Designing a minibinder against Kordiimonas lysophospholipase L1

The binder covers a mostly helical surface of lysophospholipase L1 from Kordiimonas, where nonpolar side chains lie among charged ones. All structures and binding effects described here come from computation, and none has been measured.

Target sequence: MKIGFFGDSFVAGVGDLSGKGWVGRLCEAAGLDYEVFGQEGDTSEGVMNRWQGEAEGYGFDRLVFMVGSNDALLNEHRRVTINEVNRLKNAKAIMVAARAMAPTLFVSALPVVSDAPASGRIGDMARQMGMIARINRVSYVDICTDVAASDVWRDESMANDGTHPLEGGYQLVADLIAGHPVWQDFVKN

Starting binder sequence: MKFDFLDDFNDEVLKIFKVAVMVEGEEAVKKFIDDLYKEGDYKAYKNLKKAFKKVMKDLKKKKK

Computed backbone of the complex, before any changes:
């Protein structure tokens, strides 16, 4: 089984000196083959526009997406980069196209510790995503509240750059997903 | 699949439905709710139908 993972710097594992991030930690512990297509700074729009070209030729058995943290930040004009409705429309567009290719799972976007208003908008998106995913027959793992409540996530992110954790925060994310029954069912043959 | 977080009728639940209608359209959300009845989830069906009716009423007020 080979799984494609798509998203932003959190999927890329920025801050994890091992280079694994949560994707490598999750998949290597489970003996799953994987490819990572995380791009620092990407919004749901950025992922929407590149993921199909990146997936081409791999023959992925499963697709996993994590998008929305950068959508929720303010842009250079002090406006939310992608508004509440449009970030979910982008996620829906990804869900429709990805489900046509392979079984698909979304993981909730992760909070940005140094930006409480953005983290609030990320939490809102995480709660809203469940109905969208269900309507589009895509699996959904919501870990946003658990990650936001973690001292490890908070302390490591603030020790680094206010945004990205270190090894411990990424291990926490991997553990939360690995323990989730929706994930466990998703990776069964 | 369970939607236990939608058991209580509050402002957060109404916002989730409003956003879902804006993203998916009224008919897709209605079909999702009706499918709960077909799946035997009668408590969720009853609660979500009330939330949906309230949201649609509010959206009609904005058009006036």

The 64-residue minibinder meets the target through its opening loop and first two helices. Below, residues numbered 84 or higher are the target's, and the rest are the binder's. Each step is compared with the working design, the best so far, which is kept unless beaten.

1. Problem: What do A20Q, F32D, L36Q and E39Q do? Binder Ala20 touches target Met131, Phe32 covers Met131, Arg134 and Ile135, Leu36 grazes Arg134, and Glu39 pairs with it. Solution: The predicted effect is strongly negative. Gln20 hydrogen-bonds to the Gln128 backbone and Asp32 pairs with Arg134, but Gln39 loses contact. Placing a charge against nonpolar Met131 and Ile135 is probably costly.

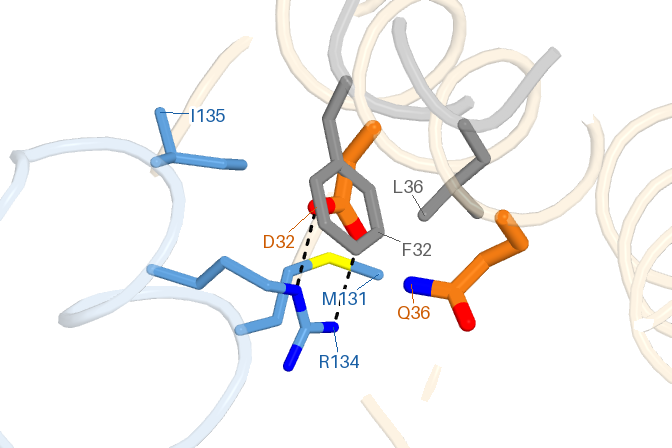
F32D and L36Q with target Met131, Arg134 and Ile135; old side chains are gray, new ones orange and target residues blue. Each close-up shows one of several predicted models, with close polar atoms joined by dashes; the text goes by what most predictions agree on, which may be fewer bonds.

2. Problem: How do L6F, I16V and V23A fare? Leu6 brushes Met131, Ile16 meets Arg127 and Gln128, and Val23 nestles among Leu88, Lys89, Lys92 and Ile132. Solution: The predicted effect is about neutral, so the working design stays. Phe6 makes no lasting contact, Val16 touches Asp124 and Gln128, and Ala23 keeps only Leu88. New packing by Val19 and Ala20 may compensate.

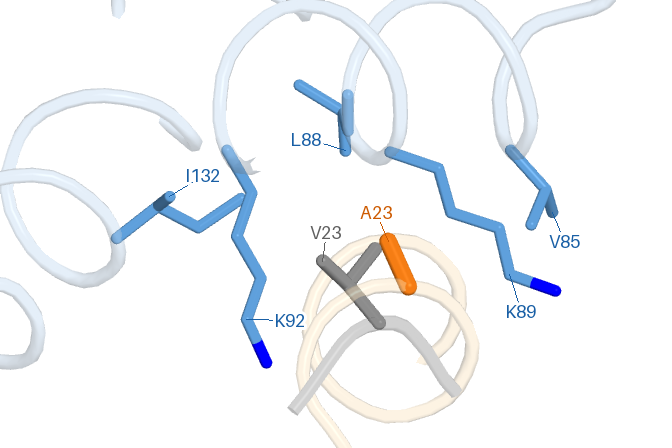
V23A with target Val85, Leu88, Lys89, Lys92 and Ile132.

3. Problem: What follows from F3Y, V29A, F32Y and E39L? Phe3 and Glu39 engage Arg134, Val29 skims Ile135, and Phe32 covers Met131, Arg134 and Ile135. Solution: These changes are expected to hurt. Tyr32 keeps the same partners, but Tyr3 moves to Gly130, Ala29 loses contact and Leu39 cannot form a salt bridge. A looser hold on Arg134 may be responsible.

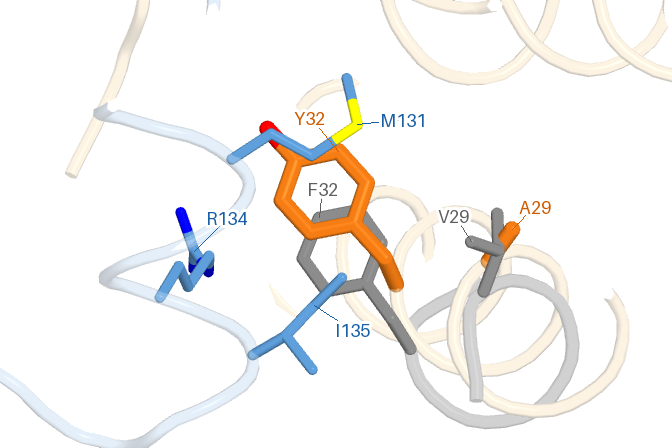
F32Y and V29A with target Met131, Arg134 and Ile135.

4. Problem: Do K15N, A28F and V29A help or hurt? Lys15 forms a salt bridge with target Glu84, while Ala28 and Val29 just reach Ile135. Solution: A large negative effect is predicted. Asn15 hydrogen-bonds to Glu84, Phe28 rests on Ile135 and Ala29 loses contact. These contacts do not readily explain so large a drop.

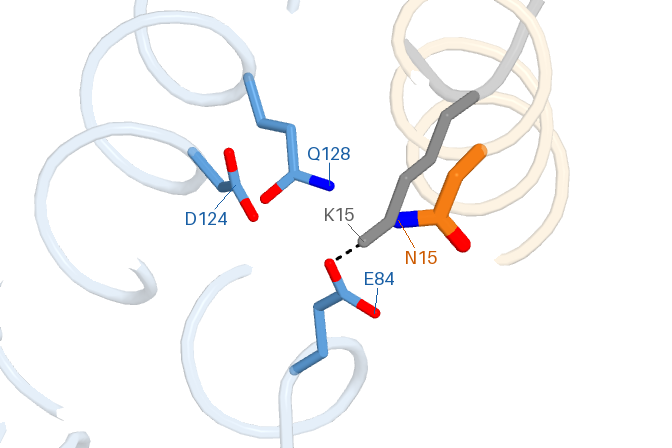
K15N with target Glu84, Asp124 and Gln128.

5. Problem: What comes of I16Y, F17V and D35E? Ile16 lies against Arg127 and Gln128, Phe17 touches Met131, and Asp35 has no regular partner. Solution: The predicted effect is positive, and this becomes the working design. Tyr16 keeps the packing and adds hydrogen bonds to Asp124 and Arg127. Val17 loses contact, and Glu35 grazes Arg134 and Arg137. Tyrosine's ring and hydroxyl plausibly suit this polar patch, though no change is tested alone.

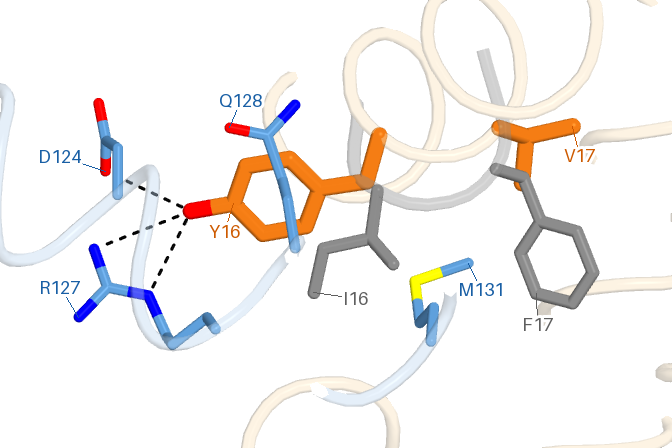
I16Y and F17V with target Asp124, Arg127, Gln128 and Met131.

6. Problem: How do M1E, F5E, K15Y and V23Y affect the design? Met1 touches Gly130, Phe5 touches Arg127, Lys15 pairs with Glu84 and Asp124, and Val23 sits between Leu88 and Ile132. Solution: They are expected to hurt badly. No reliable binding arrangement emerges, so the new contacts are unknown. Tyrosine may be too bulky for valine's niche.

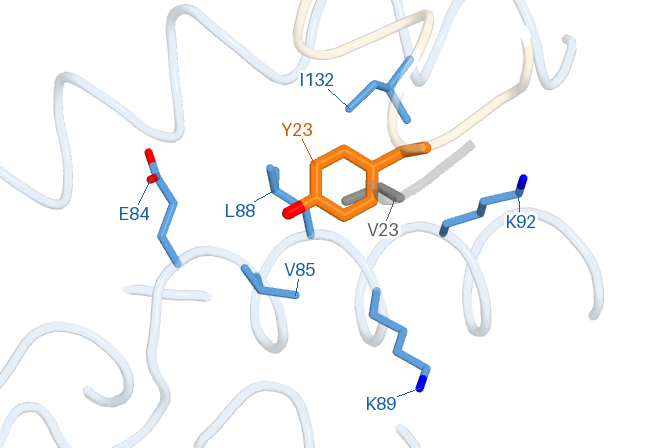
V23Y with target Glu84, Val85, Leu88, Lys89, Lys92 and Ile132.

7. Problem: What about M1Q, E12K, K15Q and M22L? Met1 touches Gly130, Glu12 lies near the similarly charged Asp124, Lys15 pairs with Glu84 and Asp124, and Met22 rests on Val85. Solution: This set is expected to help and is carried forward. Lys12 forms a salt bridge with Asp124, Gln15 hydrogen-bonds to Glu84, Leu22 keeps Val85, and Gln1 brushes Gly130, Arg134 and Tyr140. Turning repulsion into attraction at Asp124 probably contributes.

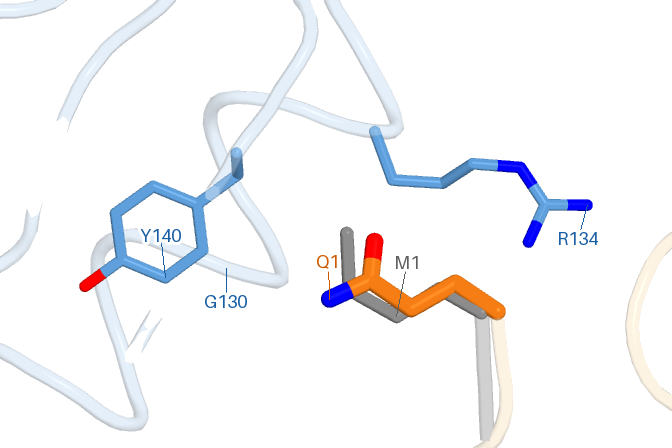
M1Q with target Gly130, Arg134 and Tyr140.

8. Problem: What do V19P, E24K, E35I and E39I bring? Val19 touches Glu84 and Val85, Glu24 pairs with Lys92 and hydrogen-bonds to Asn136, and Glu35 and Glu39 now both pair with Arg134. Solution: The predicted effect is sharply negative. The binder docks differently, with Pro19 out of contact, Lys24 near positive Arg127 and the isoleucines around Leu88 and Lys92. Proline may distort the first helix, while the lost acids probably anchored the old arrangement.

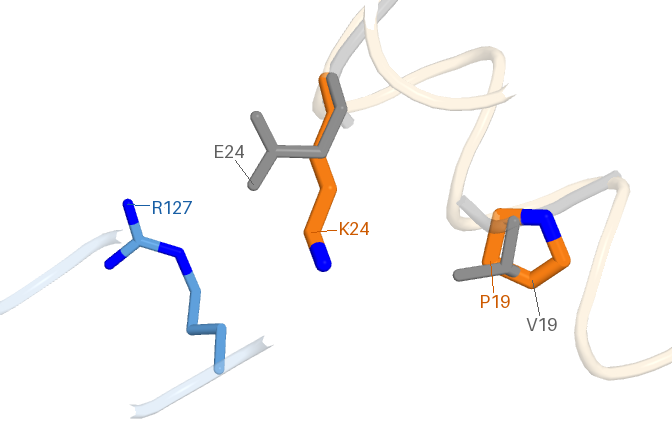
E24K and V19P with target Arg127, the old binder laid onto the new pose.

9. Problem: How do Y16D, L22M, V23H and E24D fare? Tyr16 spans Asp124, Arg127 and Gln128, Leu22 touches Val85, and Val23 and Glu24 both reach Lys92 and Ile132. Solution: They are expected to hurt considerably. The binder shifts, Asp16 pairs with Arg127, and Met22 only skims Val85. Asp24 keeps its polar bonds, but neither it nor His23 reaches Ile132. Charge pairing apparently cannot make up for the lost packing.

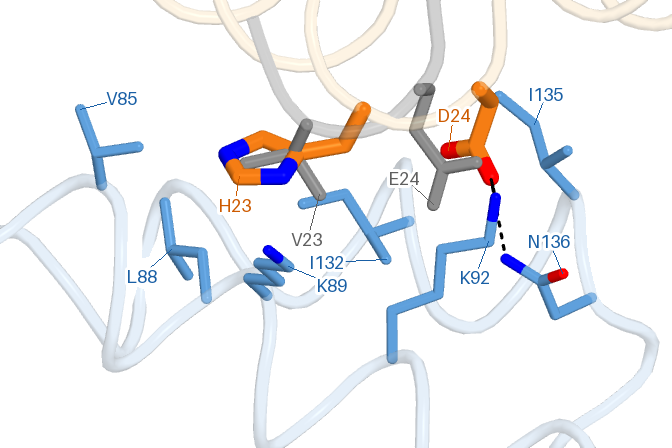
V23H and E24D with target Val85, Leu88, Lys89, Lys92, Ile132, Ile135 and Asn136.

10. Problem: What results from F3I, E35Q and E39Q? Phe3 lies across Gly130, Met131 and Arg134, both glutamates pair with Arg134, and Glu35 also pairs with Arg137. Solution: The predicted effect is negative. Ile3 makes only glancing contact, Gln35 disengages, and Gln39 hydrogen-bonds to Arg134. Neutral amides probably hold arginine less well than acids, and the missing ring may also matter.

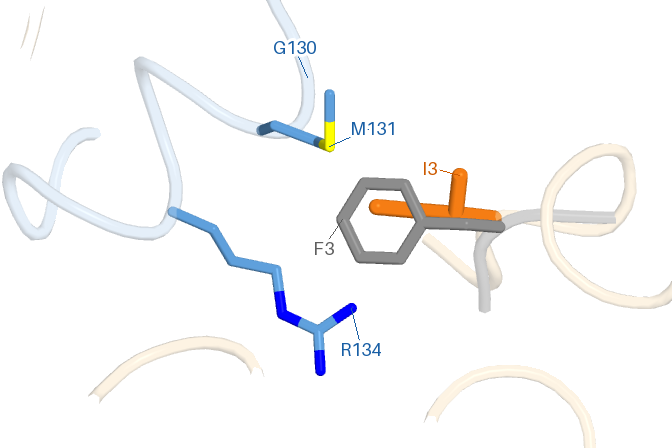
F3I with target Gly130, Met131 and Arg134.

11. Problem: Do F3I, K12F, Q15K and L22Y help or hurt? Phe3 covers Gly130, Met131 and Arg134, Lys12 pairs with Asp124, Gln15 bonds to Glu84, and Leu22 touches Val85. Solution: The prediction is strongly negative. Lys15 pairs with Glu84 and Asp124 and Tyr22 keeps Val85, but Ile3 and Phe12 lose contact. Phe5 also leaves Met131, suggesting that the opening loop has loosened.

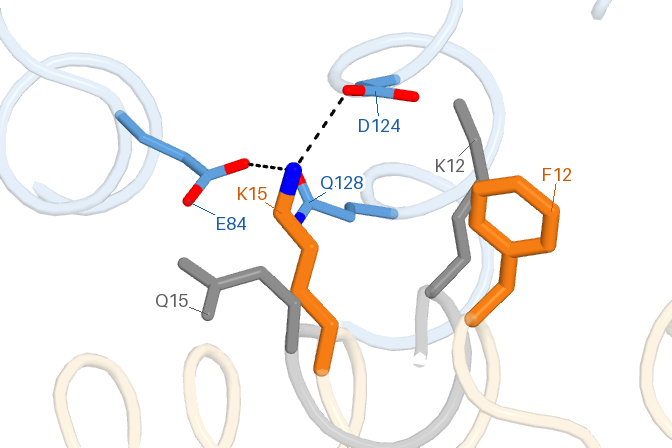
Q15K and K12F with target Glu84, Asp124 and Gln128.

12. Problem: What follows from Y16F, V19M, L22F and E39R? Tyr16 hydrogen-bonds to Asp124, Val19 and Leu22 share Val85, and Glu39 pairs with Arg134. Solution: These are expected to hurt greatly. Phe16 touches only Gln128 and Met131, Met19 keeps Val85, Phe22 barely reaches it, and Arg39 lies against Arg134. The missing hydroxyl and the meeting of positive charges are likely costs.

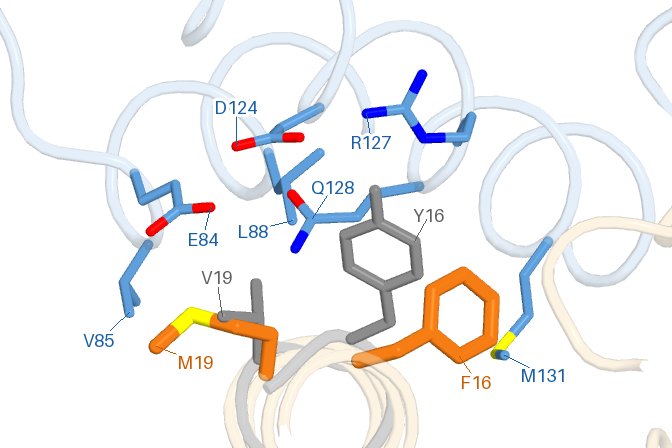
Y16F and V19M with target Glu84, Val85, Leu88, Asp124, Arg127, Gln128 and Met131.

13. Problem: What do L36F, D41K, A44I and K54E do? None of the old residues, in the second helix, following loop and third helix, consistently touches the target. Solution: The predicted effect is positive, and the working design takes all four. Only Phe36 makes contact, lying against Arg134, while Gln1 gains Tyr140 and Gln15 bonds to Asp124. Aromatic rings pack well with arginine, though the other changes could contribute indirectly.

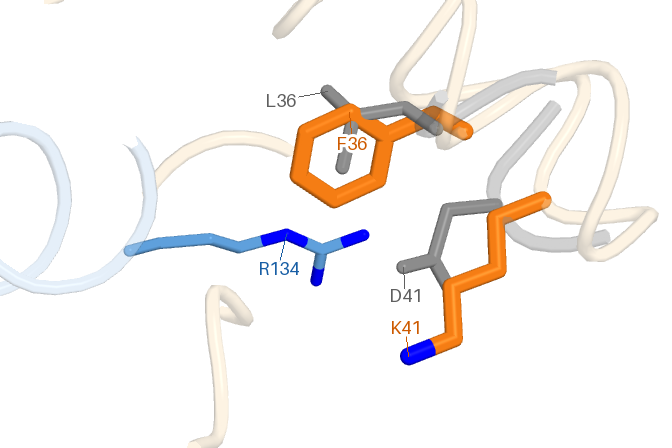
L36F and D41K with target Arg134.

14. Problem: What comes of K12N, A20L, V23A and E35K? Lys12 pairs with Asp124, Ala20 grazes Met131 and Ile132, Val23 fills the niche beside Leu88, and Glu35 pairs with Arg134. Solution: They are expected to hurt severely. The binder shifts, Asn12 and Lys35 form no salt bridges, Leu20 meets Ile135, and Ala23 keeps only Ile132. Since V23A was tolerated in step 2, lost charge pairing or leucine's bulk seems the likelier cause.

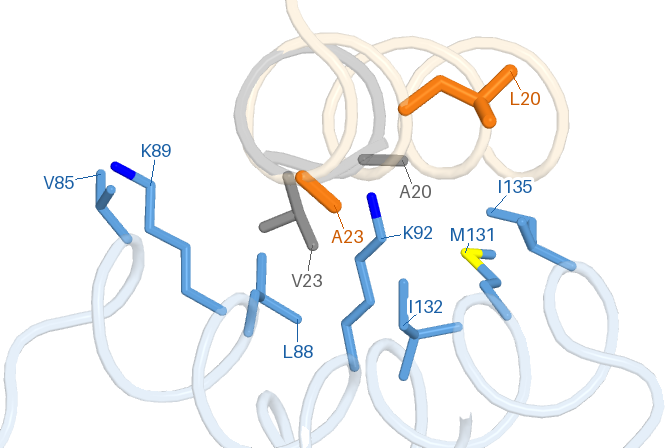
V23A and A20L with target Val85, Leu88, Lys89, Lys92, Met131, Ile132 and Ile135.

15. Problem: How do F3L, E24F and F36R fare? Phe3 and Phe36 lie against Arg134, while Glu24 touches Ile132 and Ile135 and bonds to Lys92 and Asn136. Solution: A large negative effect is predicted, with no dependable placement of the binder. Phenylalanine cannot reproduce glutamate's polar bonds, and Arg36 might repel Arg134.

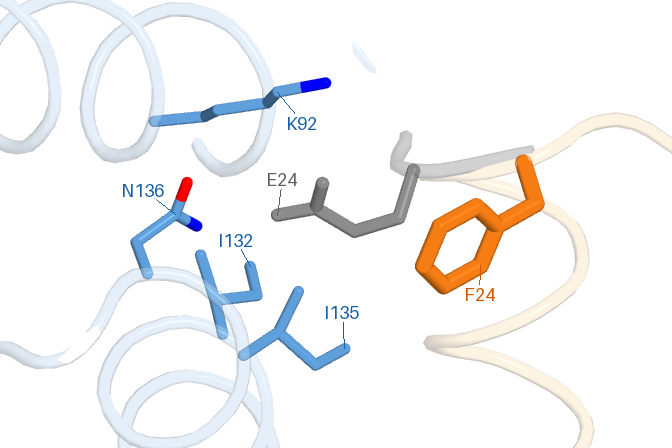
E24F with target Lys92, Ile132, Ile135 and Asn136.

16. Problem: What results from Y16K, L22D and E24Q? Tyr16 bonds to Asp124 and Arg127, Leu22 rests on Val85, and Glu24 bonds to Lys92 and Asn136. Solution: The predicted effect is markedly negative. Lys16 pairs with Asp124, but Lys12 and Gln15 lose that partner. Asp22 only brushes Val85 and Lys89, and Gln24 packs without the polar bonds. One new pairing seemingly cannot offset these losses.

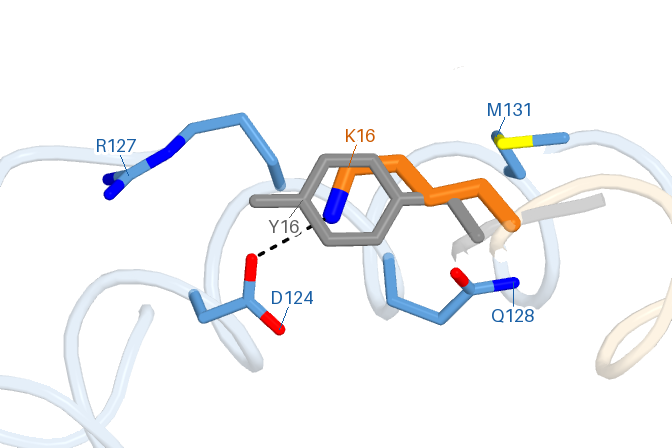
Y16K with target Asp124, Arg127, Gln128 and Met131.

17. Problem: Do F5W, Q15D, E35D and E39N help or hurt? Phe5 touches Arg127 and Met131, Gln15 bonds to Glu84 and Asp124, and both glutamates pair with Arg134. Solution: They are expected to hurt. Trp5 keeps its partners, but Asp15 faces negative Glu84, and the shorter Asp35 and Asn39 hardly reach Arg134. Repulsion and lost reach probably both count.

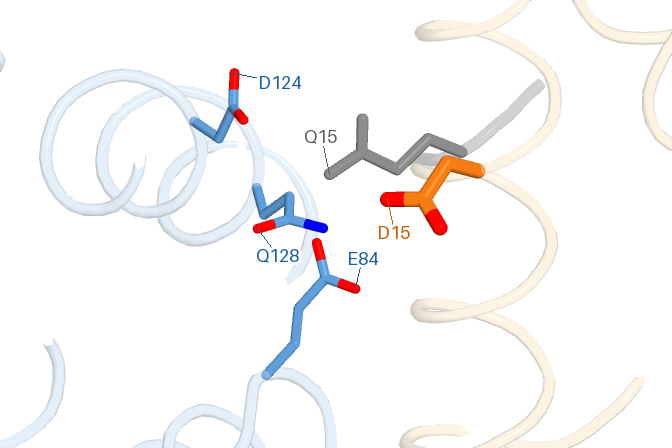
Q15D with target Glu84, Asp124 and Gln128.

The best design is that of step 13, which combines the changes from steps 5, 7 and 13. It is predicted to be far better than the start, with a confidently modelled interface.

Final binder sequence: QKFDFLDDFNDKVLQYVKVAVLVEGEEAVKKFIDEFYKEGKYKIYKNLKKAFKEVMKDLKKKKK

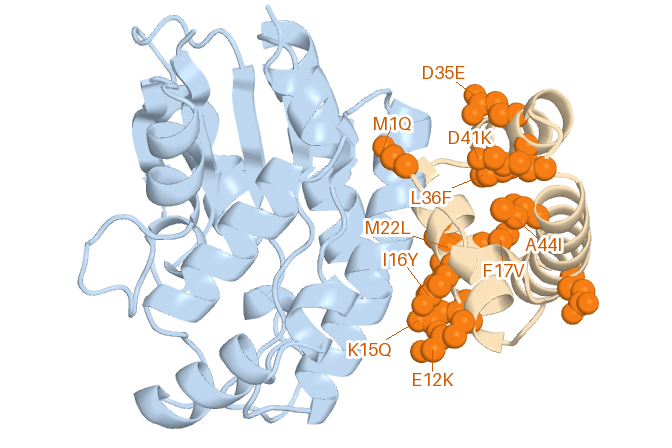
The final complex, with the target pale blue, the binder pale orange and side chains that differ from the start as orange spheres.

Because changes came in groups, preferences at single positions remain inferences. The predictions favor phenylalanines at binder positions 3, 5, 32 and 36 around target Met131 and Arg134, with glutamates at 35 and 39 long enough to reach that arginine. Near Glu84, Asp124 and Arg127, they favor Lys12, Gln15 and a tyrosine at 16 that both packs and hydrogen-bonds. Aliphatic side chains at 19, 22 and 23 suit Val85, Leu88 and Ile132, while glutamate at 24 serves Lys92 and Asn136. They disfavor positive charges facing Arg134, acids facing Glu84 or nonpolar patches, proline within the first helix, large rings at 23, and replacing Tyr16 or Glu24.